# Nanobody variants against a YCII-related domain-containing protein from Streptosporangiaceae

Target sequence: MRYLVSVIDDKSNPGSTDRQPAISAFNERLIAEGYWVFAGGLADTDAATVIDNRGEQAVFSDGPFVESKEYLAGVWVWEAPDLDVALKLAAEASKVCDRKIEVRPFQ

Starting nanobody, numbered sequentially along the chain: EVQLVESGGGLVQAGGSLGLSCSASGLDFSTKDMGWYRQAPGKQREFVARISIRGRASYADTVKGRFTISRDNAKNTVYLQMNSLKPEDTAVYYCSSDSRIFHNYWGQGTLVTVSS

The two are predicted to dock like this:
Amino acid sequence: MRYLVSVIDDKSNPGSTDRQPAISAFNERLIAEGYWVFAGGLADTDAATVIDNRGEQAVFSDGPFVESKEYLAGVWVWEAPDLDVALKLAAEASKVCDRKIEVRPFQ
Amino acid sequence: EVQLVESGGGLVQAGGSLGLSCSASGLDFSTKDMGWYRQAPGKQREFVARISIRGRASYADTVKGRFTISRDNAKNTVYLQMNSLKPEDTAVYYCSSDSRIFHNYWGQGTLVTVSS
Repeated sequence: MRYLVSVIDDKSNPGSTDRQPAISAFNERLIAEGYWVFAGGLADTDAATVIDNRGEQAVFSDGPFVESKEYLAGVWVWEAPDLDVALKLAAEASKVCDRKIEVRPFQ
Repeated sequence: EVQLVESGGGLVQAGGSLGLSCSASGLDFSTKDMGWYRQAPGKQREFVARISIRGRASYADTVKGRFTISRDNAKNTVYLQMNSLKPEDTAVYYCSSDSRIFHNYWGQGTLVTVSS
């Protein structure tokens, strides 16, 4: 099964240390164990555009679809046998990234 | 090949000011969030400042009000203006293409020494 694994950051606390070596080691383990499908970092939310073309005319709005102090900083997609495995890996990912992690199964 | 080249480091007295710059090549600069990190001897590299592609800046608590990050997309350059410098600011300063979570590109660093 596939899971969207989102790394959550906070605008009021943009981080204090370089986590990249620990995250790189974790990704290498995910690849070696067959869990890693995709990973990508996201630009700041001020680069977001919302498009709504459900009506007569398209509406393009700057910014995220909702204002929040917490936002997605990056995402993984994992292939794991079940949710219990995904949640155990996400607990490790939360320590590795020093950030909140959200796990959401694909349908 | 991506290259980030820092300049402007040096020796400065406490309370003084110093301006750093970082020239970027081999990447689409205007589409990258950019940042500064620093590393003191025996410490982990730590976040200093970030500037988004639309110019929104954020700072570590330890430098807020003293440091200013800016960017010039026409010159592919990011800047760090450092004012009211303290001995604790002594470090090698690194420019980065800051994705904070995944792949960053890093410069070679420029040394800043703040004497008391």

All structures here are computer models, and all binding effects are predicted from them rather than measured.

## p.Gly55Pro

Would p.Gly55Pro strengthen the grip of the starting nanobody, our first working design? No, it is predicted to weaken it.

Binder Gly55, in CDR2, only grazes target Asp46, and the variant cannot be placed reliably on the target. With so little contact to lose, the likelier problem is that proline restricts the loop's backbone.

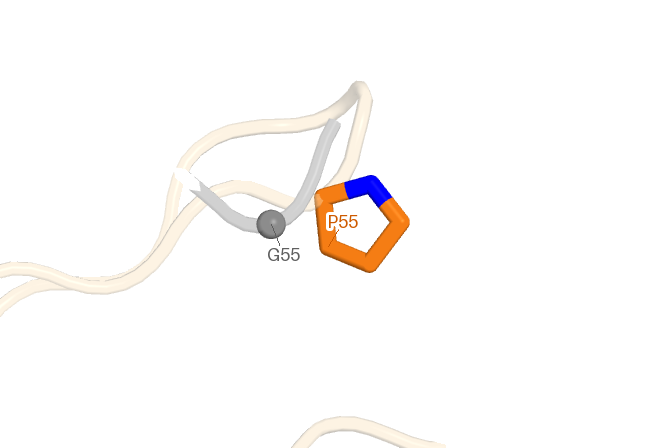
The p.Gly55Pro site has no target residue near enough to draw; close-ups show old side chains in gray, new ones in orange and target residues in blue. Dashes in these pictures mark polar contacts in a single prediction; some don't hold up in repeat predictions, and the text doesn't count them.

## p.Gly55Ser and p.Asn104Gly

Does the variant with p.Gly55Ser and p.Asn104Gly outperform the working design? No, their predicted binding is alike, so neither change is kept.

Ser55 makes no lasting target contact. In CDR3, Asn104 rests against target Gln20, which glycine merely brushes. Neither original contact appears essential.

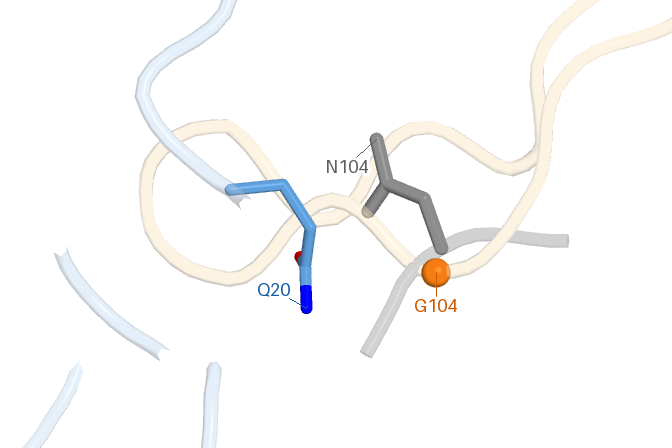
The p.Asn104Gly change with target Gln20.

## p.Arg56Asp

Does p.Arg56Asp leave affinity intact? No, predicted affinity drops.

Arg56 in CDR2 forms a salt bridge with target Asp44, though it also lies near the like-charged target Lys11. The variant has no dependable bound model. Aspartate would bring negative charge to an acidic patch, so repulsion is a plausible cause.

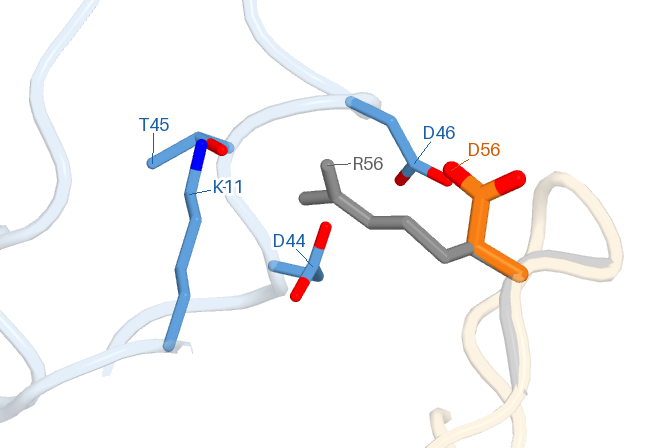
The p.Arg56Asp variant laid onto the earlier pose, with target Lys11, Asp44, Thr45 and Asp46.

## p.Arg54Ala, p.Ile101Gly and p.Phe102Leu

Do p.Arg54Ala, p.Ile101Gly and p.Phe102Leu together enhance affinity, reduce it or leave it alone? They are predicted to reduce it.

Arg54 in CDR2 hydrogen-bonds to the backbone of target Asp46 and pairs with target Asp62. In CDR3, Ile101 meets target Val7 and Ala73, while Phe102 covers target Ile23, Ala39 to Gly41, Gly74 and Trp76. The variant's placement is uncertain. Losing charge and hydrophobic bulk could both hurt, but no single change can be blamed.

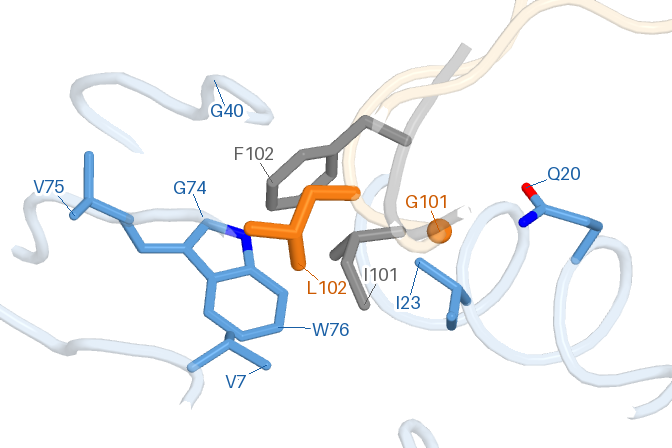
The p.Ile101Gly and p.Phe102Leu changes with target Val7, Ile23, Trp76 and nearby residues.

## p.Asn104Trp

Is the p.Asn104Trp variant worth synthesizing for tighter binding? Probably yes: it is predicted to bind better and becomes the working design.

Asn104 lies against target Gln20, whereas tryptophan holds no consistent target contact in this model. The contacts therefore do not explain the gain, although a large ring could alter how CDR3 sits.

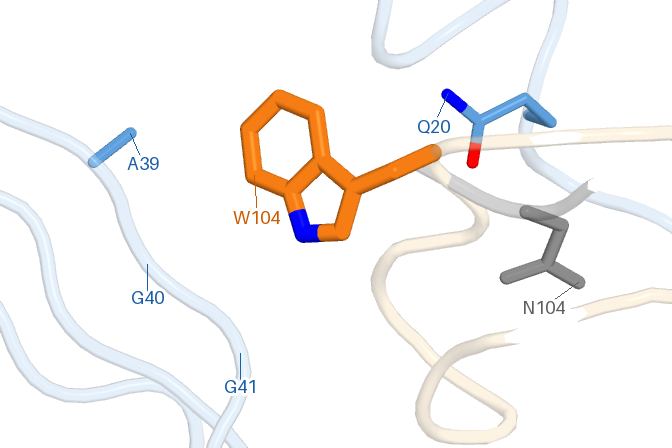
The p.Asn104Trp change with target Gln20, Ala39, Gly40 and Gly41.

## p.Ile53Ser and p.Phe102His

Would a variant with p.Ile53Ser and p.Phe102His lose grip? No, its predicted grip tightens, and both changes carry forward.

In CDR2, Ser53 retains only a trace of isoleucine's contact with target Ala47. Phe102, which in the model with Trp104 only skims target Gly41, gives way to a histidine seated against target Ala39. The smaller, more polar ring may fit this strand better, but either change could supply the gain.

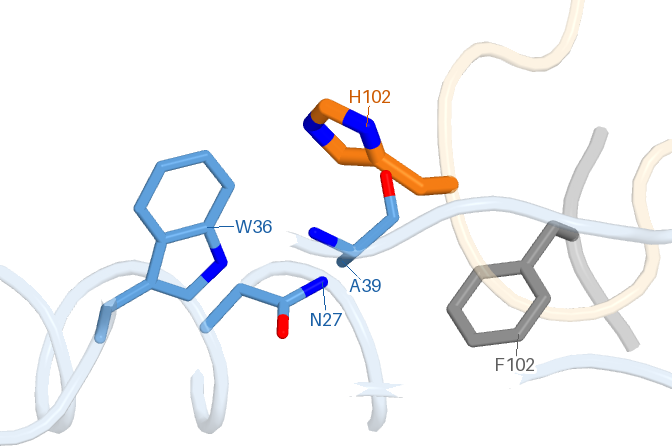
The p.Phe102His change, with the old binder laid onto the new pose beside target Asn27, Trp36 and Ala39.

## p.Arg54Pro

Would p.Arg54Pro strengthen the binder's hold? No, the predicted hold is far weaker.

Arg54 lies along target Asp46 and Ala47 and hydrogen-bonds to the Asp46 backbone. The proline variant finds no convincing position. Proline offers neither a hydrogen-bond donor nor a positive charge for this acidic surface, and it may also distort CDR2.

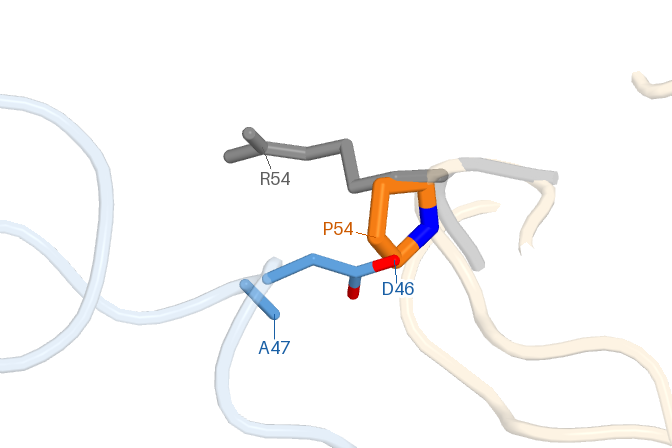
The p.Arg54Pro variant laid onto the earlier pose, with target Asp46 and Ala47.

## p.Arg56Gly

Does the p.Arg56Gly variant outperform the working design? No, they are predicted to bind about equally, and Arg56 stays.

Glycine just brushes target Asp46. The salt bridge to target Asp44 disappears, as does binder Arg54's hydrogen bond to the Asp46 backbone, but so does the like-charge encounter with target Lys11. These effects may cancel. This suggests that the earlier aspartate suffered more from its own charge than from losing the bridge.

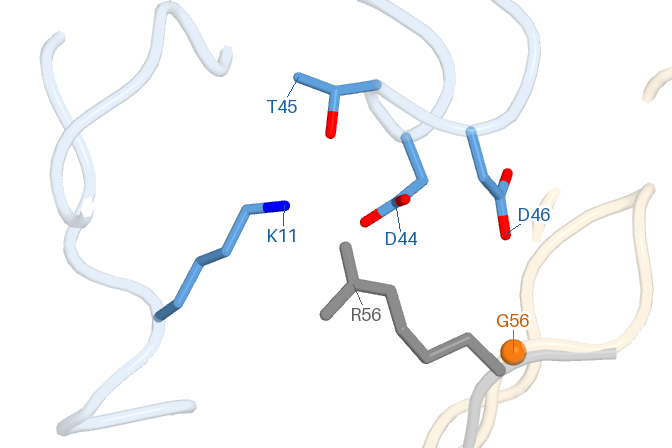
The p.Arg56Gly change with target Lys11, Asp44, Thr45 and Asp46.

## p.Ser52Asn

Is affinity preserved with p.Ser52Asn? No, predicted affinity falls sharply.

Ser52 in CDR2 nestles against target Asp44 and hydrogen-bonds to target Asp46. Asparagine bonds to Asp44 instead. Binder Ser99 gains a backbone bond to target Gly41, and binder Arg100 a salt bridge to Asp44, but binder Asp33 and Arg45 lose their bonds to the backbones of target Asp44 and Asp18, respectively. The longer side chain seems to shift an otherwise well-matched network.

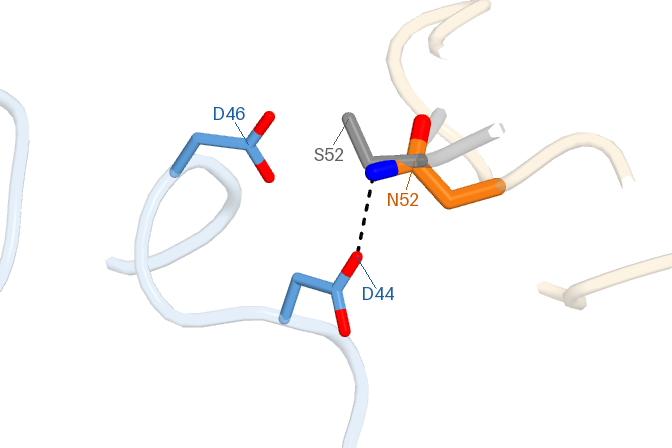
The p.Ser52Asn change with target Asp44 and Asp46.

## p.Thr31Asp and p.Asp33Gly

Is the pair p.Thr31Asp and p.Asp33Gly affinity-enhancing, affinity-reducing or neutral? It is strongly affinity-reducing in the prediction.

In CDR1, Thr31 hardly reaches target Ala43. Asp33 sits against that alanine and hydrogen-bonds to the backbone of target Asp44, despite their like charges. No trustworthy complex emerges for the variant. Losing that bond may matter, as may placing an acid at position 31.

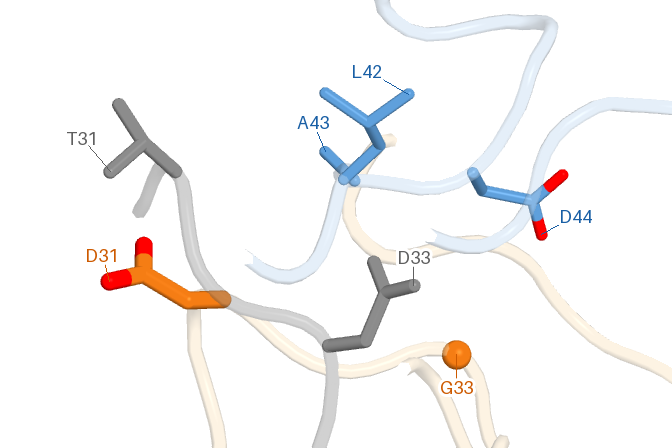
The p.Thr31Asp and p.Asp33Gly changes with target Leu42, Ala43 and Asp44.

## p.Ser99Leu, p.Arg100Gly and p.Trp104Asn

Is a variant with p.Ser99Leu, p.Arg100Gly and p.Trp104Asn worth making? No, it is expected to bind far worse.

In the working design's CDR3, Ser99 grazes target Gly41, Arg100 pairs with target Asp9 and touches Ala73, and Trp104 now lies against target Gln20 and Ile23. The variant has no well-defined bound position. It removes the charged side chain and undoes an earlier gain, so the causes cannot be separated.

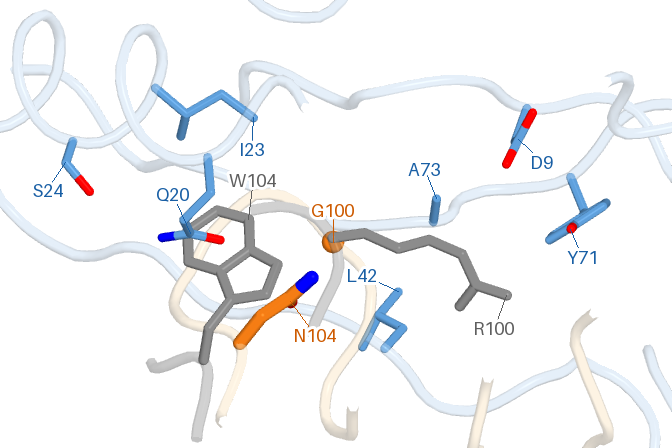
The p.Arg100Gly and p.Trp104Asn changes with target Asp9, Gln20, Ile23, Ala73 and nearby residues.

## p.Ser52Ala and p.Ser58Asn

Would p.Ser52Ala with p.Ser58Asn loosen the grip? Yes, the modelled grip loosens greatly.

Ala52 still touches target Asp44 but lacks the hydroxyl that bonds to target Asp46. Further along CDR2, Asn58 just reaches target Lys11, where serine had no persistent contact. Binder Arg54 gains a salt bridge to target Asp62, to no avail. The missing Asp46 bond echoes p.Ser52Asn, though Asn58 may contribute.

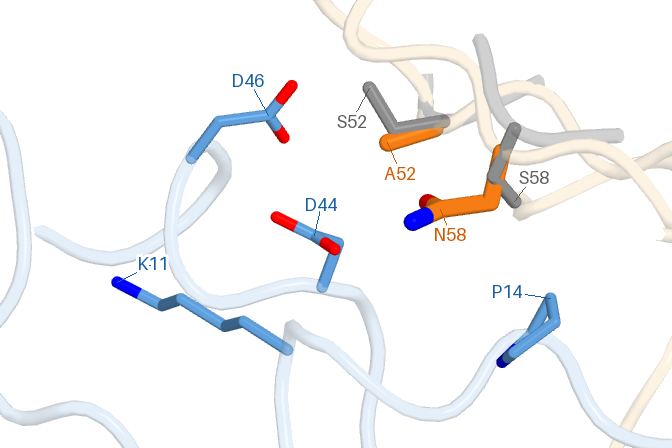
The p.Ser52Ala and p.Ser58Asn changes with target Lys11, Pro14, Asp44 and Asp46.

## p.Arg54Tyr

Would p.Arg54Tyr tighten the binder's grip? No, predicted binding is much weaker.

Arginine's contacts with target Asp46 and Ala47 give way to a complex that cannot be modelled with confidence. Tyrosine offers bulk and a hydrogen-bond donor, yet fares poorly, like proline. The site probably favors a flexible, positively charged side chain.

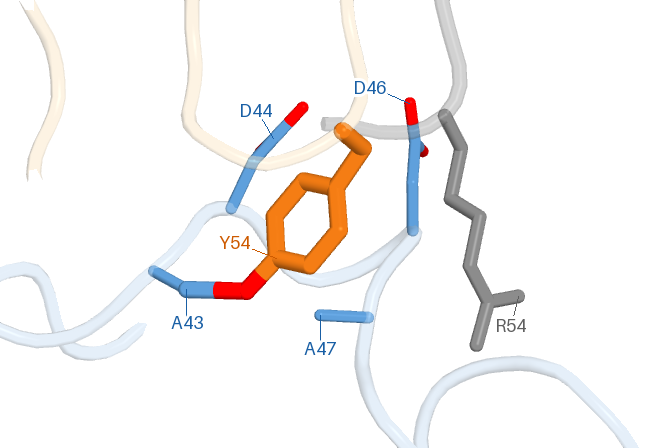
The p.Arg54Tyr change with target Ala43, Asp44, Asp46 and Ala47.

## p.His103Glu

Does the p.His103Glu variant bind better than the working design? Yes, it is predicted to, and it takes over that role.

Neither histidine nor glutamate at this CDR3 position keeps contact with the target. Binder framework residue Phe47 newly rests against target Ser16, which hints at a small adjustment of the pose but does not clearly explain the gain.

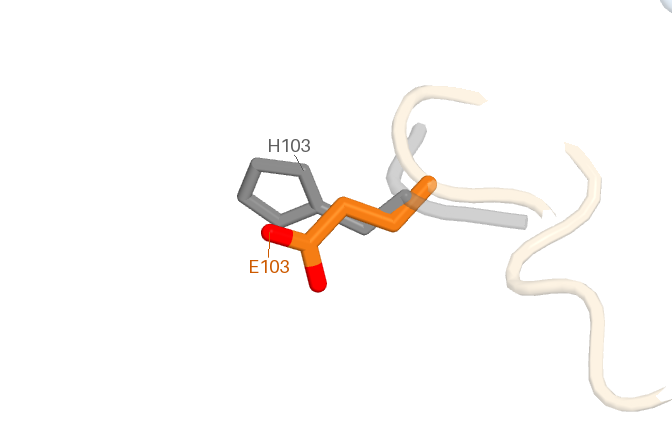
The p.His103Glu site, with no target residue near enough to draw.

## p.Lys32Arg, p.Gly55Asn and p.Ser58Pro

Do p.Lys32Arg, p.Gly55Asn and p.Ser58Pro leave affinity where it was? No, predicted affinity rises, and all three join the working design.

Position 32 in CDR1 stays off the target, and Asn55 gains a glancing contact with target Asp46. Pro58 lies against target Pro14, as Ser58 does by this stage. Binder Ser99 settles onto target Gly41, while binder Arg54 leaves target Ala47. Proline might steady the backbone here, but no change can be credited alone.

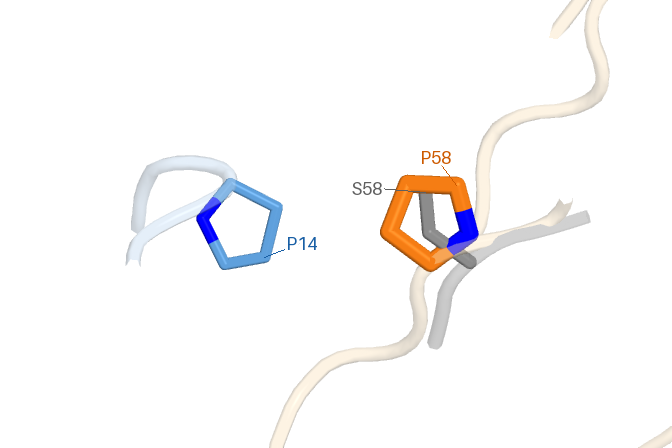
The p.Ser58Pro change with target Pro14.

## p.Pro58Arg, p.Ser99Leu and p.Trp104Tyr

Are p.Pro58Arg, p.Ser99Leu and p.Trp104Tyr together enhancing, reducing or neutral for affinity? They greatly reduce predicted affinity.

Arg58 trades target Pro14 for contact with Lys11 and a hydrogen bond to Tyr71. Leu99 forms a backbone bond with target Gly41, and Tyr104 keeps target Gln20 but loses Ile23. Binder Arg50 loses its bond to the Pro14 backbone, and binder Arg56 its close fit against target Asp44. The new bonds apparently cannot repay these losses.

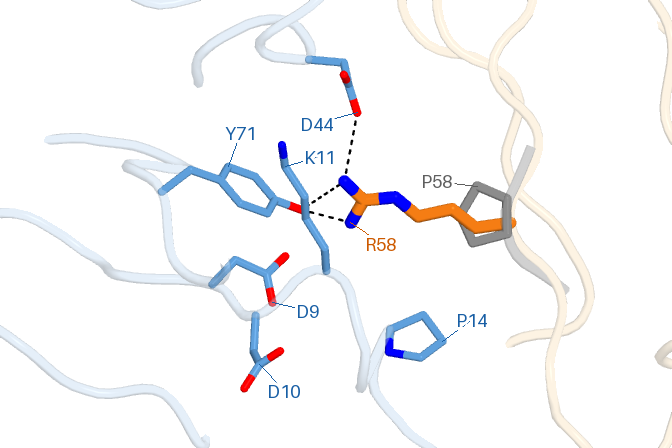
The p.Pro58Arg change with target Lys11, Pro14, Tyr71 and nearby residues.

## p.Asn55Leu

Is the p.Asn55Leu variant worth synthesizing for a tighter hold? Probably not: predicted binding is essentially unchanged, so Asn55 stays.

Both side chains only skim target Asp46. This peripheral position seems to accept polar and nonpolar residues alike, supporting the idea that proline's problem here lies in the backbone.

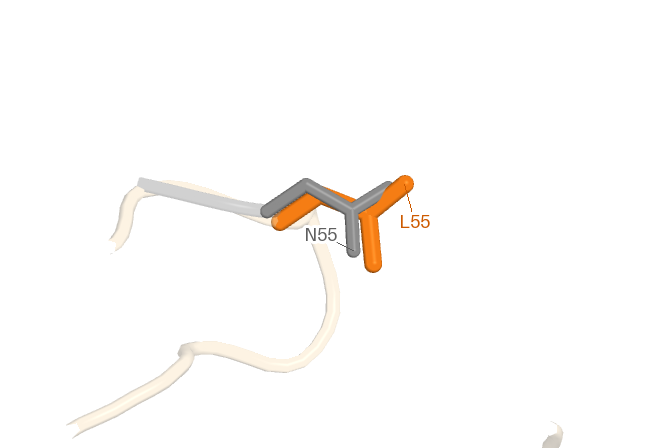
The p.Asn55Leu site, with no target residue near enough to draw.

## p.Ser52Tyr and p.Ser99Ala

Would a variant with p.Ser52Tyr and p.Ser99Ala lose grip? Yes, its predicted grip loosens.

Tyr52 touches target Asp44 but makes no bond to Asp46, and Ala99 draws back from target Gly41. Binder Arg56 gains a hydrogen bond to target Tyr71, and binder His102 reaches target Gly40. However, binder Asp33 and Arg50 lose their bonds to the target backbone. Every replacement of Ser52 has lost the Asp46 bond and fared worse, although Ala99 may share the blame here.

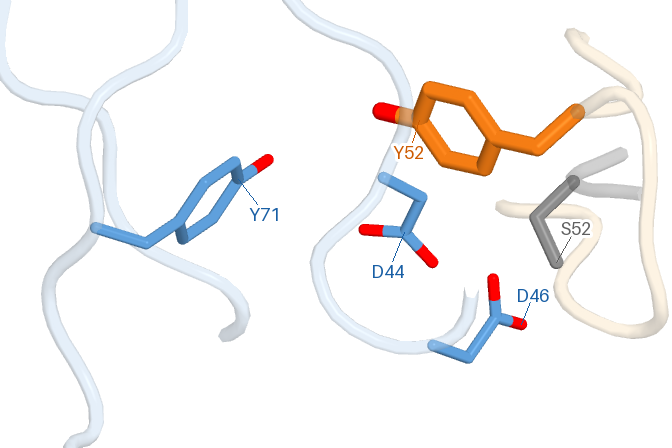
The p.Ser52Tyr change with target Asp44, Asp46 and Tyr71.

## p.Pro58Trp and p.Ser99Gln

Would p.Pro58Trp with p.Ser99Gln strengthen the grip? No, the pair is predicted to weaken it.

Trp58 keeps target Pro14, reaches Asp44 and hydrogen-bonds to the Lys11 backbone, while Gln99 scarcely meets target Gly41. As in the Arg58 variant, binder Arg50 loses its bond to Pro14 and binder Arg56 its fit against Asp44. Bulk at position 58 may displace these neighbors, though both variants also change Ser99.

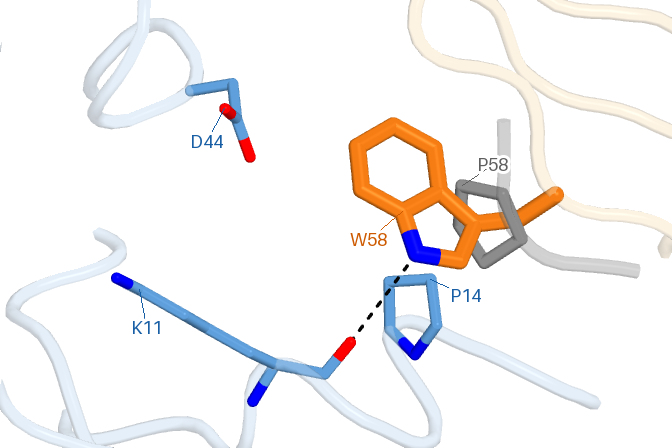
The p.Pro58Trp change with target Lys11, Pro14 and Asp44.

## What this target wants from a binder

The best design carries p.Lys32Arg, p.Ile53Ser, p.Gly55Asn, p.Ser58Pro, p.Phe102His, p.His103Glu and p.Asn104Trp. It has a confidently modelled interface and is predicted to bind far better than the start.

Final sequence: EVQLVESGGGLVQAGGSLGLSCSASGLDFSTRDMGWYRQAPGKQREFVARISSRNRAPYADTVKGRFTISRDNAKNTVYLQMNSLKPEDTAVYYCSSDSRIHEWYWGQGTLVTVSS

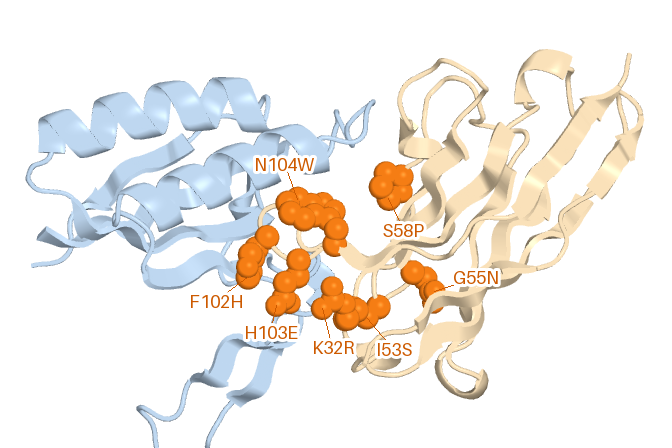
The whole final complex, with the target pale blue, the binder pale orange and side chains that differ from the start as orange spheres.

At the target's acidic patch, the predictions favor a small hydroxyl at binder position 52 to bond with target Asp46, and arginine at 54 to lie against Asp46 and pair with Asp62. Binder Asp33, changed only in combination, holds the backbone of target Asp44.

In CDR3, the favored model pairs Arg100 with target Asp9 and sets hydrophobic Ile101 among target Val7, Val75 and Trp76. Rings occupy positions 102 and 104, with histidine against target Trp36 and Ala39, and tryptophan against target Gln20 and Ile23. Glu103 is favored for reasons the contacts leave open.

The target's Pro14 to Asp18 loop is held by binder Tyr37, Arg45, Phe47, Arg50 and Trp106, none of them varied, together with Pro58.

The predictions argue against proline at binder positions 54 and 55, tyrosine at 54, an acid at 56 and any tested replacement of Ser52. More tentatively, they disfavor bulk at 58 and replacing Ser99. Throughout, they favor preserving the existing hydrogen-bond network over adding contacts that disturb it.